# Interface mutations in a minibinder against dUTP diphosphatase

The target is dUTP diphosphatase.

Target sequence: MEVKFKKLSDKAVVPTKAHSSDAGFDLTATRVTSEVNECGQFVLVYHTDLAMEIPDGYVGLIFPRSSISKKSLYQTNAVAVIDSNYRGEIIVKYKNTTGDSIPAVYNLGDKFAQLIIMPYPAIEFVEAEELSESDRGEGGFGSTDKETNTENEAKDASTSVE

Starting binder sequence: GKYNRTAKQLHEIIERAIKEAVKEFNVLPDFSGEEQADILAVFFGPYRAKLNELSEEEIKEAMRAYVKRLAELKAQ

Folding the sequences together gives this model.
Amino acid sequence: MEVKFKKLSDKAVVPTKAHSSDAGFDLTATRVTSEVNECGQFVLVYHTDLAMEIPDGYVGLIFPRSSISKKSLYQTNAVAVIDSNYRGEIIVKYKNTTGDSIPAVYNLGDKFAQLIIMPYPAIEFVEAEELSESDRGEGGFGSTDKETNTENEAKDASTSVE
Amino acid sequence: GKYNRTAKQLHEIIERAIKEAVKEFNVLPDFSGEEQADILAVFFGPYRAKLNELSEEEIKEAMRAYVKRLAELKAQ
């Protein structure tokens, strides 16, 4: 599947995978700015200088990378949702975690976040008076004394975010 | 507080003060002076109430002292 992108400056870097098996594409920081939101909070803004045309029926999701745990930053809108009709710059907003130490932040040129583009189903919500029973429904319907044939499911593949 | 500033007005005062201080003490050398001011100013958001007790000149001196302290830590 092709996703059209536009570089908004010569510093923009096309999103890349570290490994071909990764679901996430790395976003590269090109600028940093700050702003004050409507709640009076100070917010740091990382820019990619990229705009994208995500196809209809697909959504962009922006996740932190695991390296965020070593930074003085929280992604304020984790996970960021990029709708298929959005044509603005791809940015990520952060709040701080510390006040008195040298801030640990992403440098320009760092891969600071990751993008996953995925299909989503068309959904119609239908109100129902009753739902079907399950062994996990309302908390096991008062008992889980039944022998469960549900074995330990292996976790779905854990995605490495680095 | 003593000075009746909006959060945006306080942010601008802090950012200008830090921008001046980083000309003297280059704490984050991979960033421009303006970018250093953007980054460092964000870390004062939680202290807005306390900073609004200070005049602009007092904020300028506090930001200079802070930036100087960061430069000293980085030189270690």

None of these binders has been made or assayed, and all structures and binding outcomes are computed.

## Round 1: Ile14Gln/Glu35Asp

Predicted binding strength for the Ile14Gln/Glu35Asp variant is lower than for the starting design, which remains the baseline. In that design, Ile14 on the binder's first helix rests against target Phe42, and Glu35 on its second helix lies against target Val32. The variant cannot be placed reliably on the target. A more polar residue at 14 and a shorter one at 35 could each loosen a nonpolar contact.

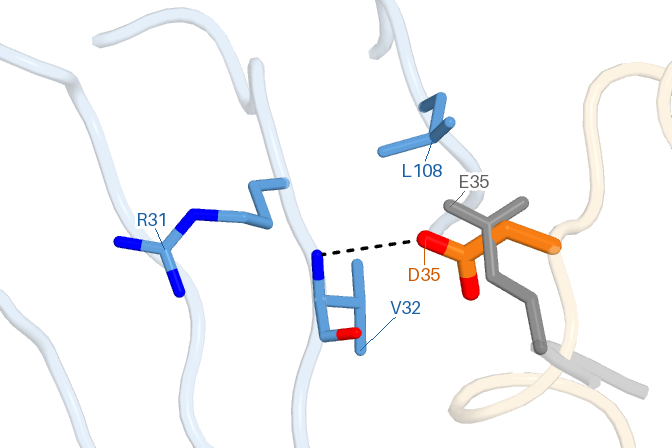
Glu35Asp beside target Arg31, Val32 and Leu108, with the old side chain in gray, the new one in orange and the target residues in blue. Only one of the repeated predictions is pictured each time, with dashes for its possible hydrogen bonds; a bond that most other predictions lack is treated as absent in the text.

## Round 2: Glu35Gln/Arg48Ala

Introduced into this binder, Glu35Gln/Arg48Ala is predicted to be roughly neutral for binding, and the baseline is kept. Gln35 preserves the contact with target Val32, which therefore seems not to require a charge. Further along the second helix, Arg48 hydrogen-bonds to the backbone of target Gly40, whereas Ala48 finds no lasting partner in this variant.

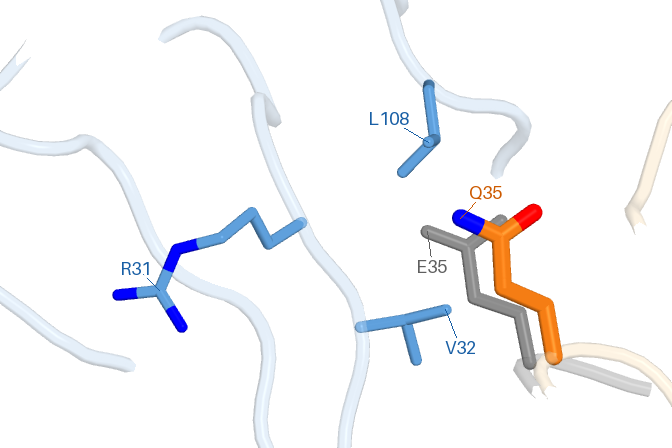
Glu35Gln near target Arg31, Val32 and Leu108.

## Round 3: Phe31Tyr/Phe43Ser

The Phe31Tyr/Phe43Ser variant's computed affinity sinks below the baseline. Phe31, in a binder loop, ordinarily meets target Val32, Val105, Asn107 and Leu108, while Phe43 on the second helix sits against target Ser72, Asn96 and Pro103. No dependable bound structure emerges for the variant. Removing the ring at 43 is a plausible cause, although the pair does not isolate it.

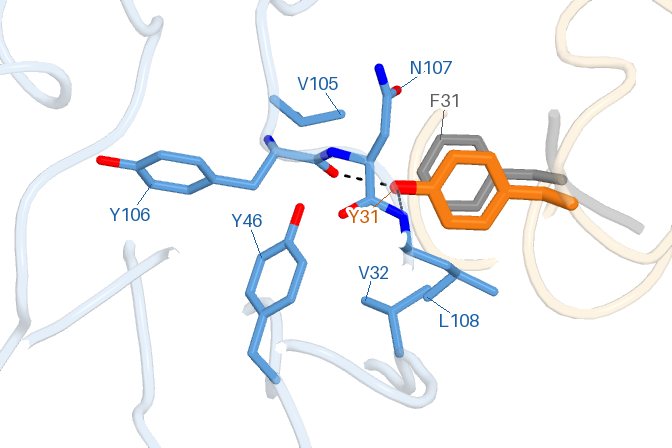
Phe31Tyr among target Val32, Tyr46 and Val105 through Leu108.

## Round 4: Ile39Glu/Lys74Arg

In comparison to the baseline, the binder carrying Ile39Glu/Lys74Arg shows a loss of predicted affinity. Ile39 on the second helix nestles among target Val32, Leu44 and Val105, and Lys74 on the third helix leans on target Ile102. The variant's contacts are uncertain. Arginine keeps the charge of lysine, so the likelier difficulty is burying a carboxylate among hydrophobic side chains.

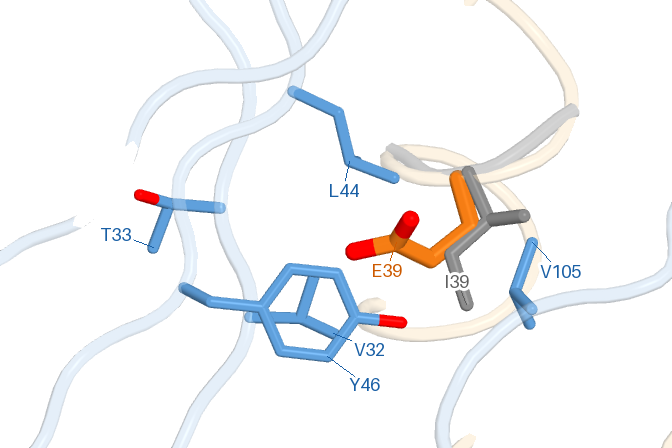
Ile39Glu, overlaid on the earlier design's pose, with target Val32, Leu44 and Val105.

## Round 5: Phe31Tyr/Arg48Ala

The modelled effect of Phe31Tyr/Arg48Ala on binding is a large improvement, and both mutations enter the baseline. Tyr31 stays against target Val32, Asn107 and Leu108, gives up Val105, and adds hydrogen bonds to the backbone of target Tyr106 and Asn107. Ala48 exchanges the arginine's bond to target Gly40 for contact with target Phe42.

Either the new polar bonds or a methyl group beside an aromatic ring could help. Each mutation has already appeared with another partner without a gain, so neither can be credited alone.

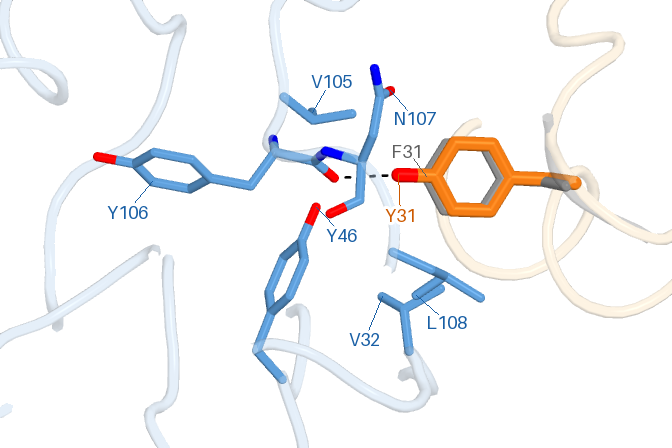
Phe31Tyr with target Val32, Tyr106, Asn107 and Leu108.

## Round 6: Glu15Asn/Tyr66Phe

With Glu15Asn/Tyr66Phe, the complex is expected to form much less readily than with the new baseline, which is retained. Glu15 on the first helix hydrogen-bonds to target Ser34 in the baseline, while Tyr66 on the third helix has no persistent target contact. The variant's position on the target is unresolved, and these contacts do not readily explain so large a loss.

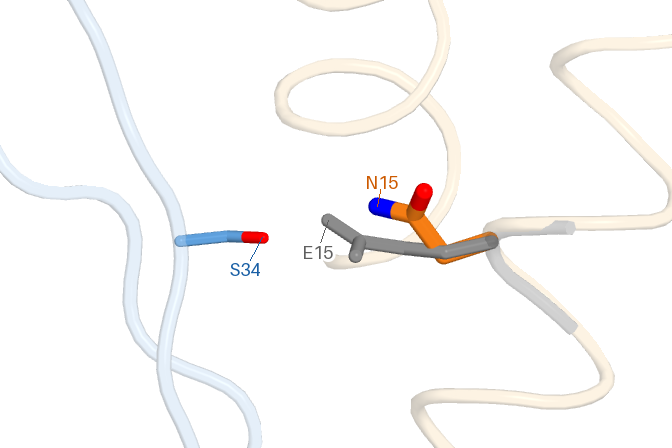
Glu15Asn next to target Ser34.

## Round 7: Asp38Pro/Ala41Leu

Computed binding strength for Asp38Pro/Ala41Leu is far lower than for the baseline. Asp38 on the second helix touches target Thr33 and hydrogen-bonds to both the backbone and side chain of target Ser34. Proline stays against this strand but makes neither bond, and it may also distort the helix.

A turn away, Leu41 engages target Phe42, which alanine only grazes. The contacts of binder Tyr31 shift toward target Val105, and binder Ala7 leaves target Gly40. The lost bonds to Ser34 offer the most direct interpretation.

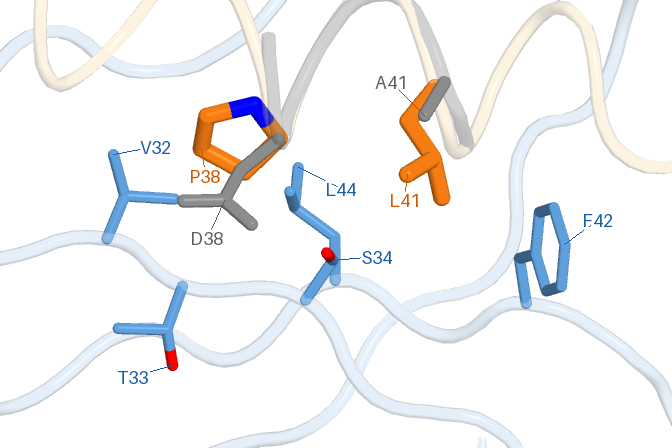
Asp38Pro/Ala41Leu facing target Val32, Thr33, Ser34, Phe42 and Leu44.

## Round 8: Phe43Lys/Phe44Met

Introduced into this binder, Phe43Lys/Phe44Met is a severe setback for predicted binding. In the baseline, Phe43 occupies a site lined by target Ser72, Leu73, Asn96, Pro103 and Val105, whereas its neighbour Phe44 makes no sustained target contact. The variant yields no trustworthy complex. A flexible, charged lysine is probably a poor substitute for the ring, though position 44 could matter to the binder's own fold.

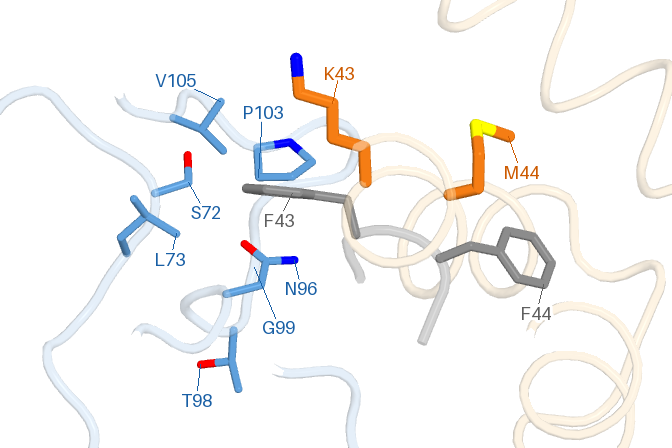
Phe43Lys/Phe44Met with target Ser72, Leu73, Asn96, Pro103 and Val105.

## Round 9: Leu10Val/Phe43Asp

The Leu10Val/Phe43Asp variant's modelled affinity falls far below the baseline, and its binding geometry is unclear. Leu10 on the first helix only brushes target Phe42, so it has little direct contact to lose. Suspicion falls more on Asp43, which would bring a short, strongly hydrated side chain toward target Leu73, Pro103 and Val105.

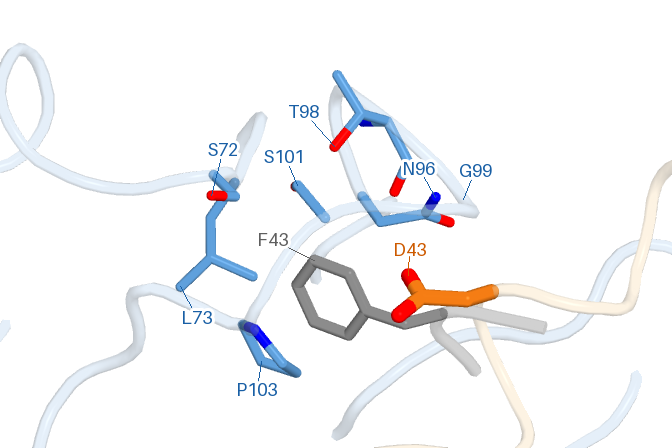
Phe43Asp, superimposed on the earlier design's pose, near target Ser72, Leu73, Asn96 and Pro103.

## Round 10: Ile39Asn/Val42Phe

Compared with the baseline, the binder carrying Ile39Asn/Val42Phe shows a large loss of expected affinity. On the second helix, Ile39 contacts target Val32, Leu44, Pro103 and Val105, and Val42 contacts target Phe42, Val43, Leu44 and Asn96. No convincing arrangement is found for the variant. Asparagine may leave an amide unsatisfied in nonpolar surroundings, and phenylalanine may overfill the space that valine occupies.

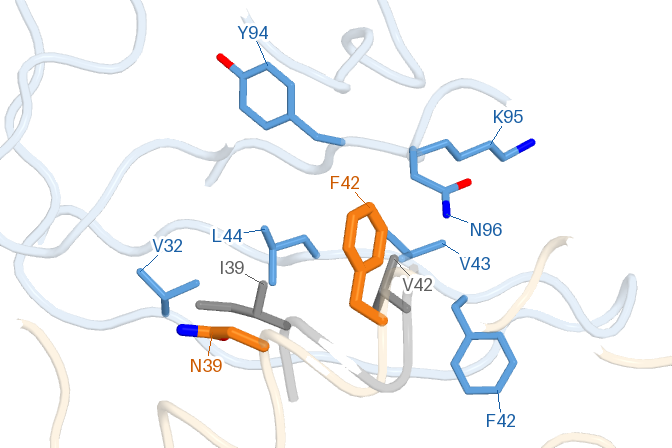
Ile39Asn/Val42Phe against target Val32, Phe42, Val43, Leu44 and Asn96.

## Round 11: Asp30Gly/Phe43Ser

The predicted effect of Asp30Gly/Phe43Ser on binding, judged against the baseline, is a large reduction. Ser43 hydrogen-bonds to target Asn96 but loses the ring's contacts with Ser72, Leu73, Pro103 and Val105. The binder's own Leu73 also parts from target Ile102, while its Leu70 meets target Ser101. In the loop, Gly30 forfeits only a glancing contact with target Asn107, which suggests that the emptied site at 43 is the main cost.

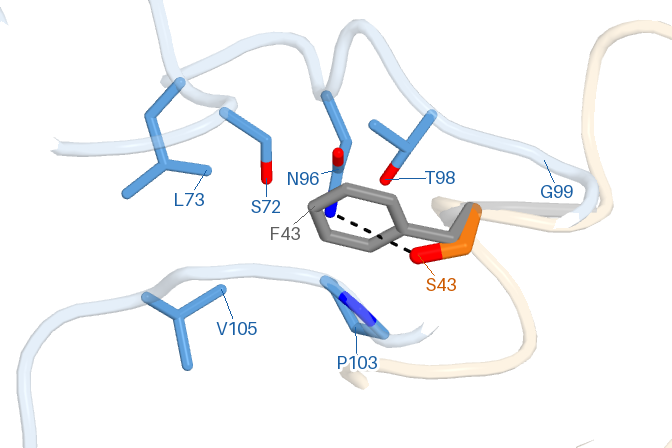
Phe43Ser with target Ser72, Leu73, Asn96, Pro103 and Val105.

## Round 12: Tyr31Phe/Phe43Gln

With Tyr31Phe/Phe43Gln, the complex is predicted to form less readily than with the baseline. Phe31 loses the hydrogen bonds to the target backbone and regains target Val105. Gln43 reaches target Asn96, Gly99 and Pro103, but not Ser72, Leu73 or Val105, so it appears to replace the ring only in part. Binder Ala48 and Leu73 also disengage from target Phe42 and Ile102, respectively.

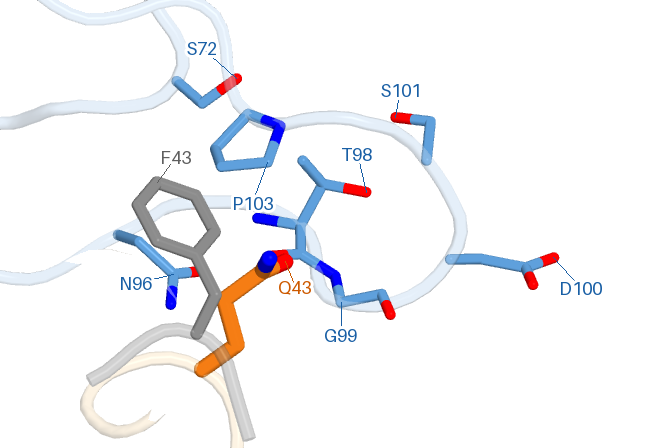
Phe43Gln beside target Ser72, Asn96, Gly99 and Pro103.

## Round 13: His11Phe/Glu15Tyr

Modelled binding strength for His11Phe/Glu15Tyr is lower than for the baseline. Both original residues hydrogen-bond to target Ser34 from the first helix. Phe11 lies against target Ser34, Val36 and Phe42 but lacks histidine's bonding nitrogens, and Tyr15 scarcely reaches Ser34. Binder Tyr31 and Ala48 lose some packing, although binder Pro46 gains target Asn96. Depriving Ser34 of its polar partners on this helix may account for the decline.

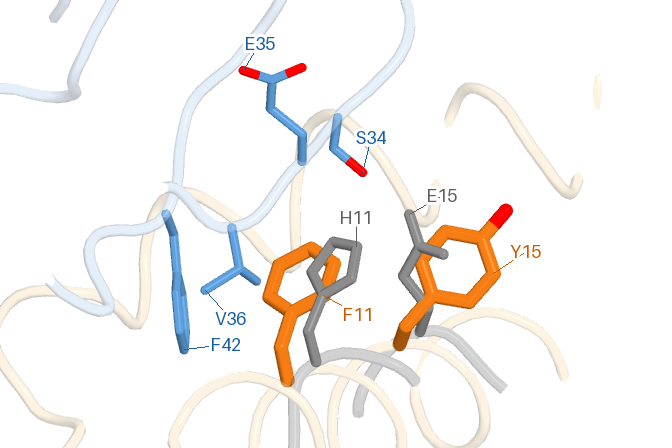
His11Phe/Glu15Tyr opposite target Ser34, Glu35, Val36 and Phe42.

## Round 14: Ala7Pro/Phe43Ser

Introduced into this binder, Ala7Pro/Phe43Ser is a major setback for computed binding, and the variant has no well-defined placement. Ala7 normally sits close against target Gly40, and proline, lacking a backbone amide hydrogen, could disturb the first helix there. Ser43 has now accompanied a large loss with different partners, strengthening the inference that the missing ring matters.

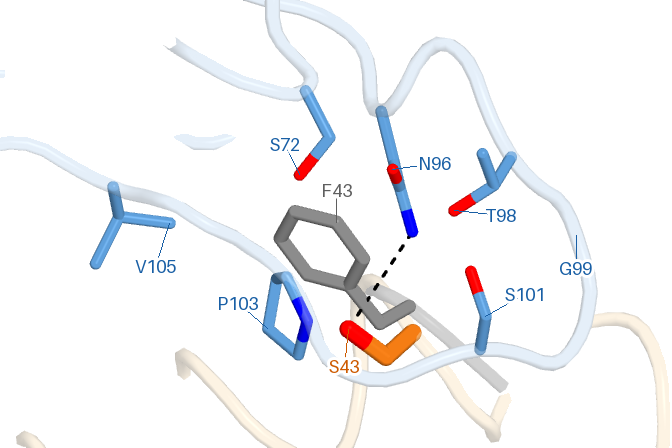
Phe43Ser near target Ser72, Asn96, Pro103 and Val105.

## Round 15: Phe43Gln/Phe44Met

The Phe43Gln/Phe44Met variant's predicted affinity drops far below the baseline. Its contacts cannot be assigned with confidence, but glutamine again removes the ring that meets target Leu73, Pro103 and Val105. The loss exceeds that of round 12. Met44 might contribute through the binder's internal packing, although the two variants also differ at position 31.

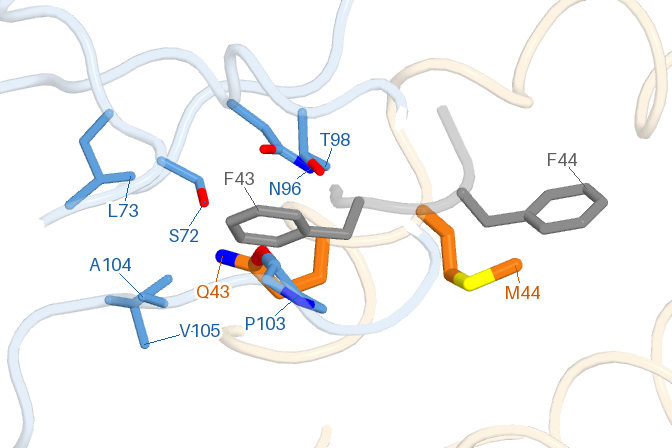
Phe43Gln/Phe44Met among target Ser72, Leu73, Asn96, Pro103 and Val105.

## Round 16: Ile14Arg/Tyr31Trp

In comparison to the baseline, still that of round 5, the binder carrying Ile14Arg/Tyr31Trp shows a loss of computed affinity. Arg14 maintains contact with target Phe42. Trp31 extends to target Arg31 and keeps the backbone bond to Tyr106, but loses the one to Asn107, a target residue that binder Asp30 now hydrogen-bonds to. Binder Ala7 and Val42 separate from target Gly40 and Val43, respectively, so the bulkier residues may alter how the binder seats.

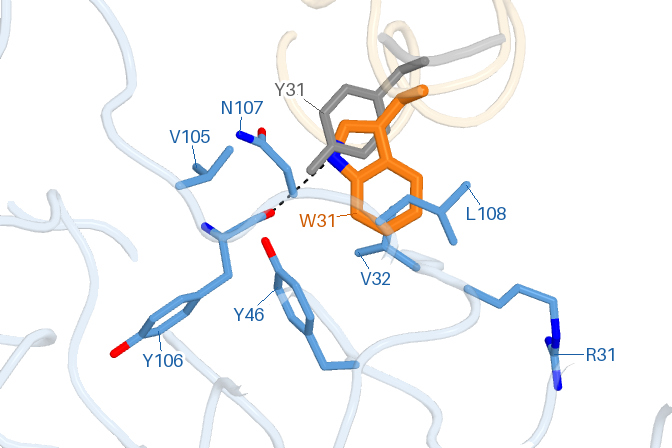
Tyr31Trp with target Arg31, Val32, Tyr106, Asn107 and Leu108.

## Round 17: Asp30Gly/Tyr31Phe

The predicted effect of Asp30Gly/Tyr31Phe on binding is a large improvement over the baseline, and both mutations are carried forward. Gly30 drops a faint contact with target Asn107. Phe31 gives up tyrosine's hydrogen bonds and settles against target Val32, Val105, Asn107 and Leu108.

The contacts alone do not explain the gain, though glycine may let the loop adopt a less strained conformation. The tyrosine hydroxyl is evidently dispensable here, and the losses in rounds 11 and 12 now point more firmly to position 43.

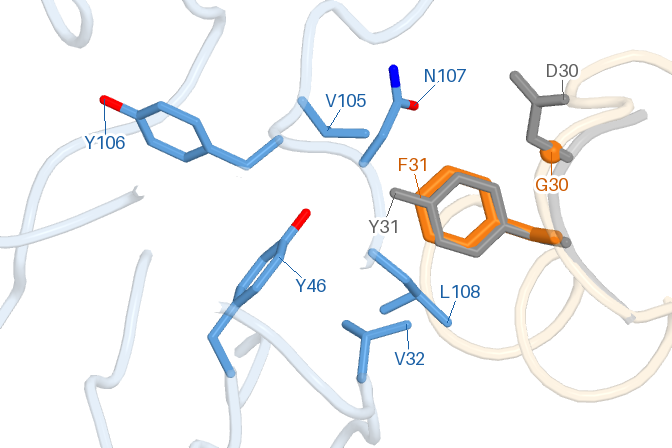
Asp30Gly/Tyr31Phe beside target Val32, Tyr46 and Val105 through Leu108.

## Round 18: Glu15Lys/Leu70Ile

With Glu15Lys/Leu70Ile, the complex is expected to form more readily, and the pair joins the baseline. Lys15 only skims target Ser34, without glutamate's hydrogen bond. On the third helix, Ile70 trades marginal contact with target Ser101 and Ile102 for equally light contact with Pro103. The benefit may be indirect, since binder His11 now meets target Glu35 and the binder's own Glu35 hydrogen-bonds to the backbone of target Val32.

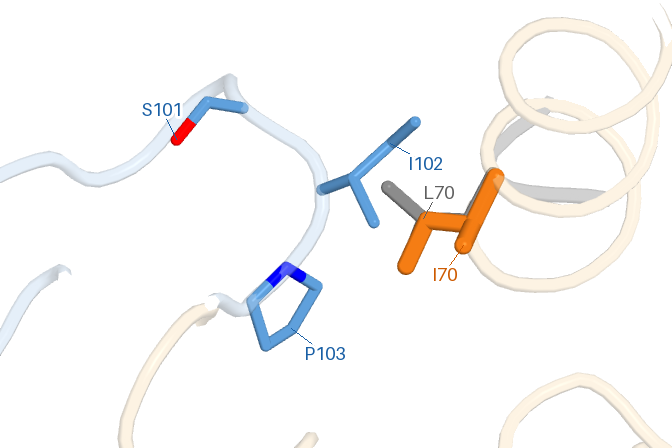
Leu70Ile alongside target Ser101, Ile102 and Pro103.

## What the target asks of a binder

The best design is that of round 18. It differs from the start by Glu15Lys/Asp30Gly/Arg48Ala/Leu70Ile and is predicted to bind far better.

Final binder sequence: GKYNRTAKQLHEIIKRAIKEAVKEFNVLPGFSGEEQADILAVFFGPYAAKLNELSEEEIKEAMRAYVKRIAELKAQ

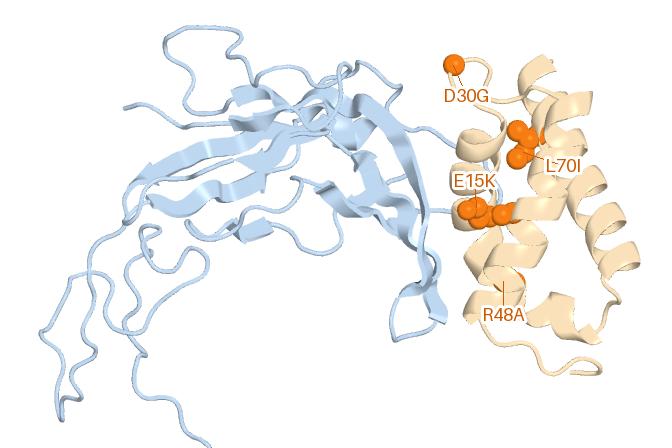
The whole final complex, with the target in pale blue, the binder in pale orange and the side chains that differ from the start as orange spheres.

The predictions favor a hydrophobic face on the binder's second helix. Ile39 covers target Val32, Leu44 and Val105, a compact Val42 meets target Phe42, and Phe43 fills the site between target Leu73, Asn96 and Pro103. Every variant with a polar or charged residue at 39 or 43 fares worse. In the loop, the preferred combination is Gly30 with Phe31, whose ring lies against target Val105, Asn107 and Leu108.

Beside this core, the favored designs keep binder His11 and Asp38 hydrogen-bonded to target Ser34, whereas a bond from position 15 is optional. In the best design, binder Ala7 fits against target Gly40, Ile14 and Ala48 meet target Phe42, Tyr47 hydrogen-bonds to target Asp100, and Leu73 and Lys74 rest on target Ile102.

Because the mutations come in pairs, preferences at single positions remain inferences. Within that limit, the predictions argue against proline at helical positions 7 and 38, against extra bulk at 42, against removing the polar groups at 11 and 38, and most consistently against giving up the aromatic ring at 43.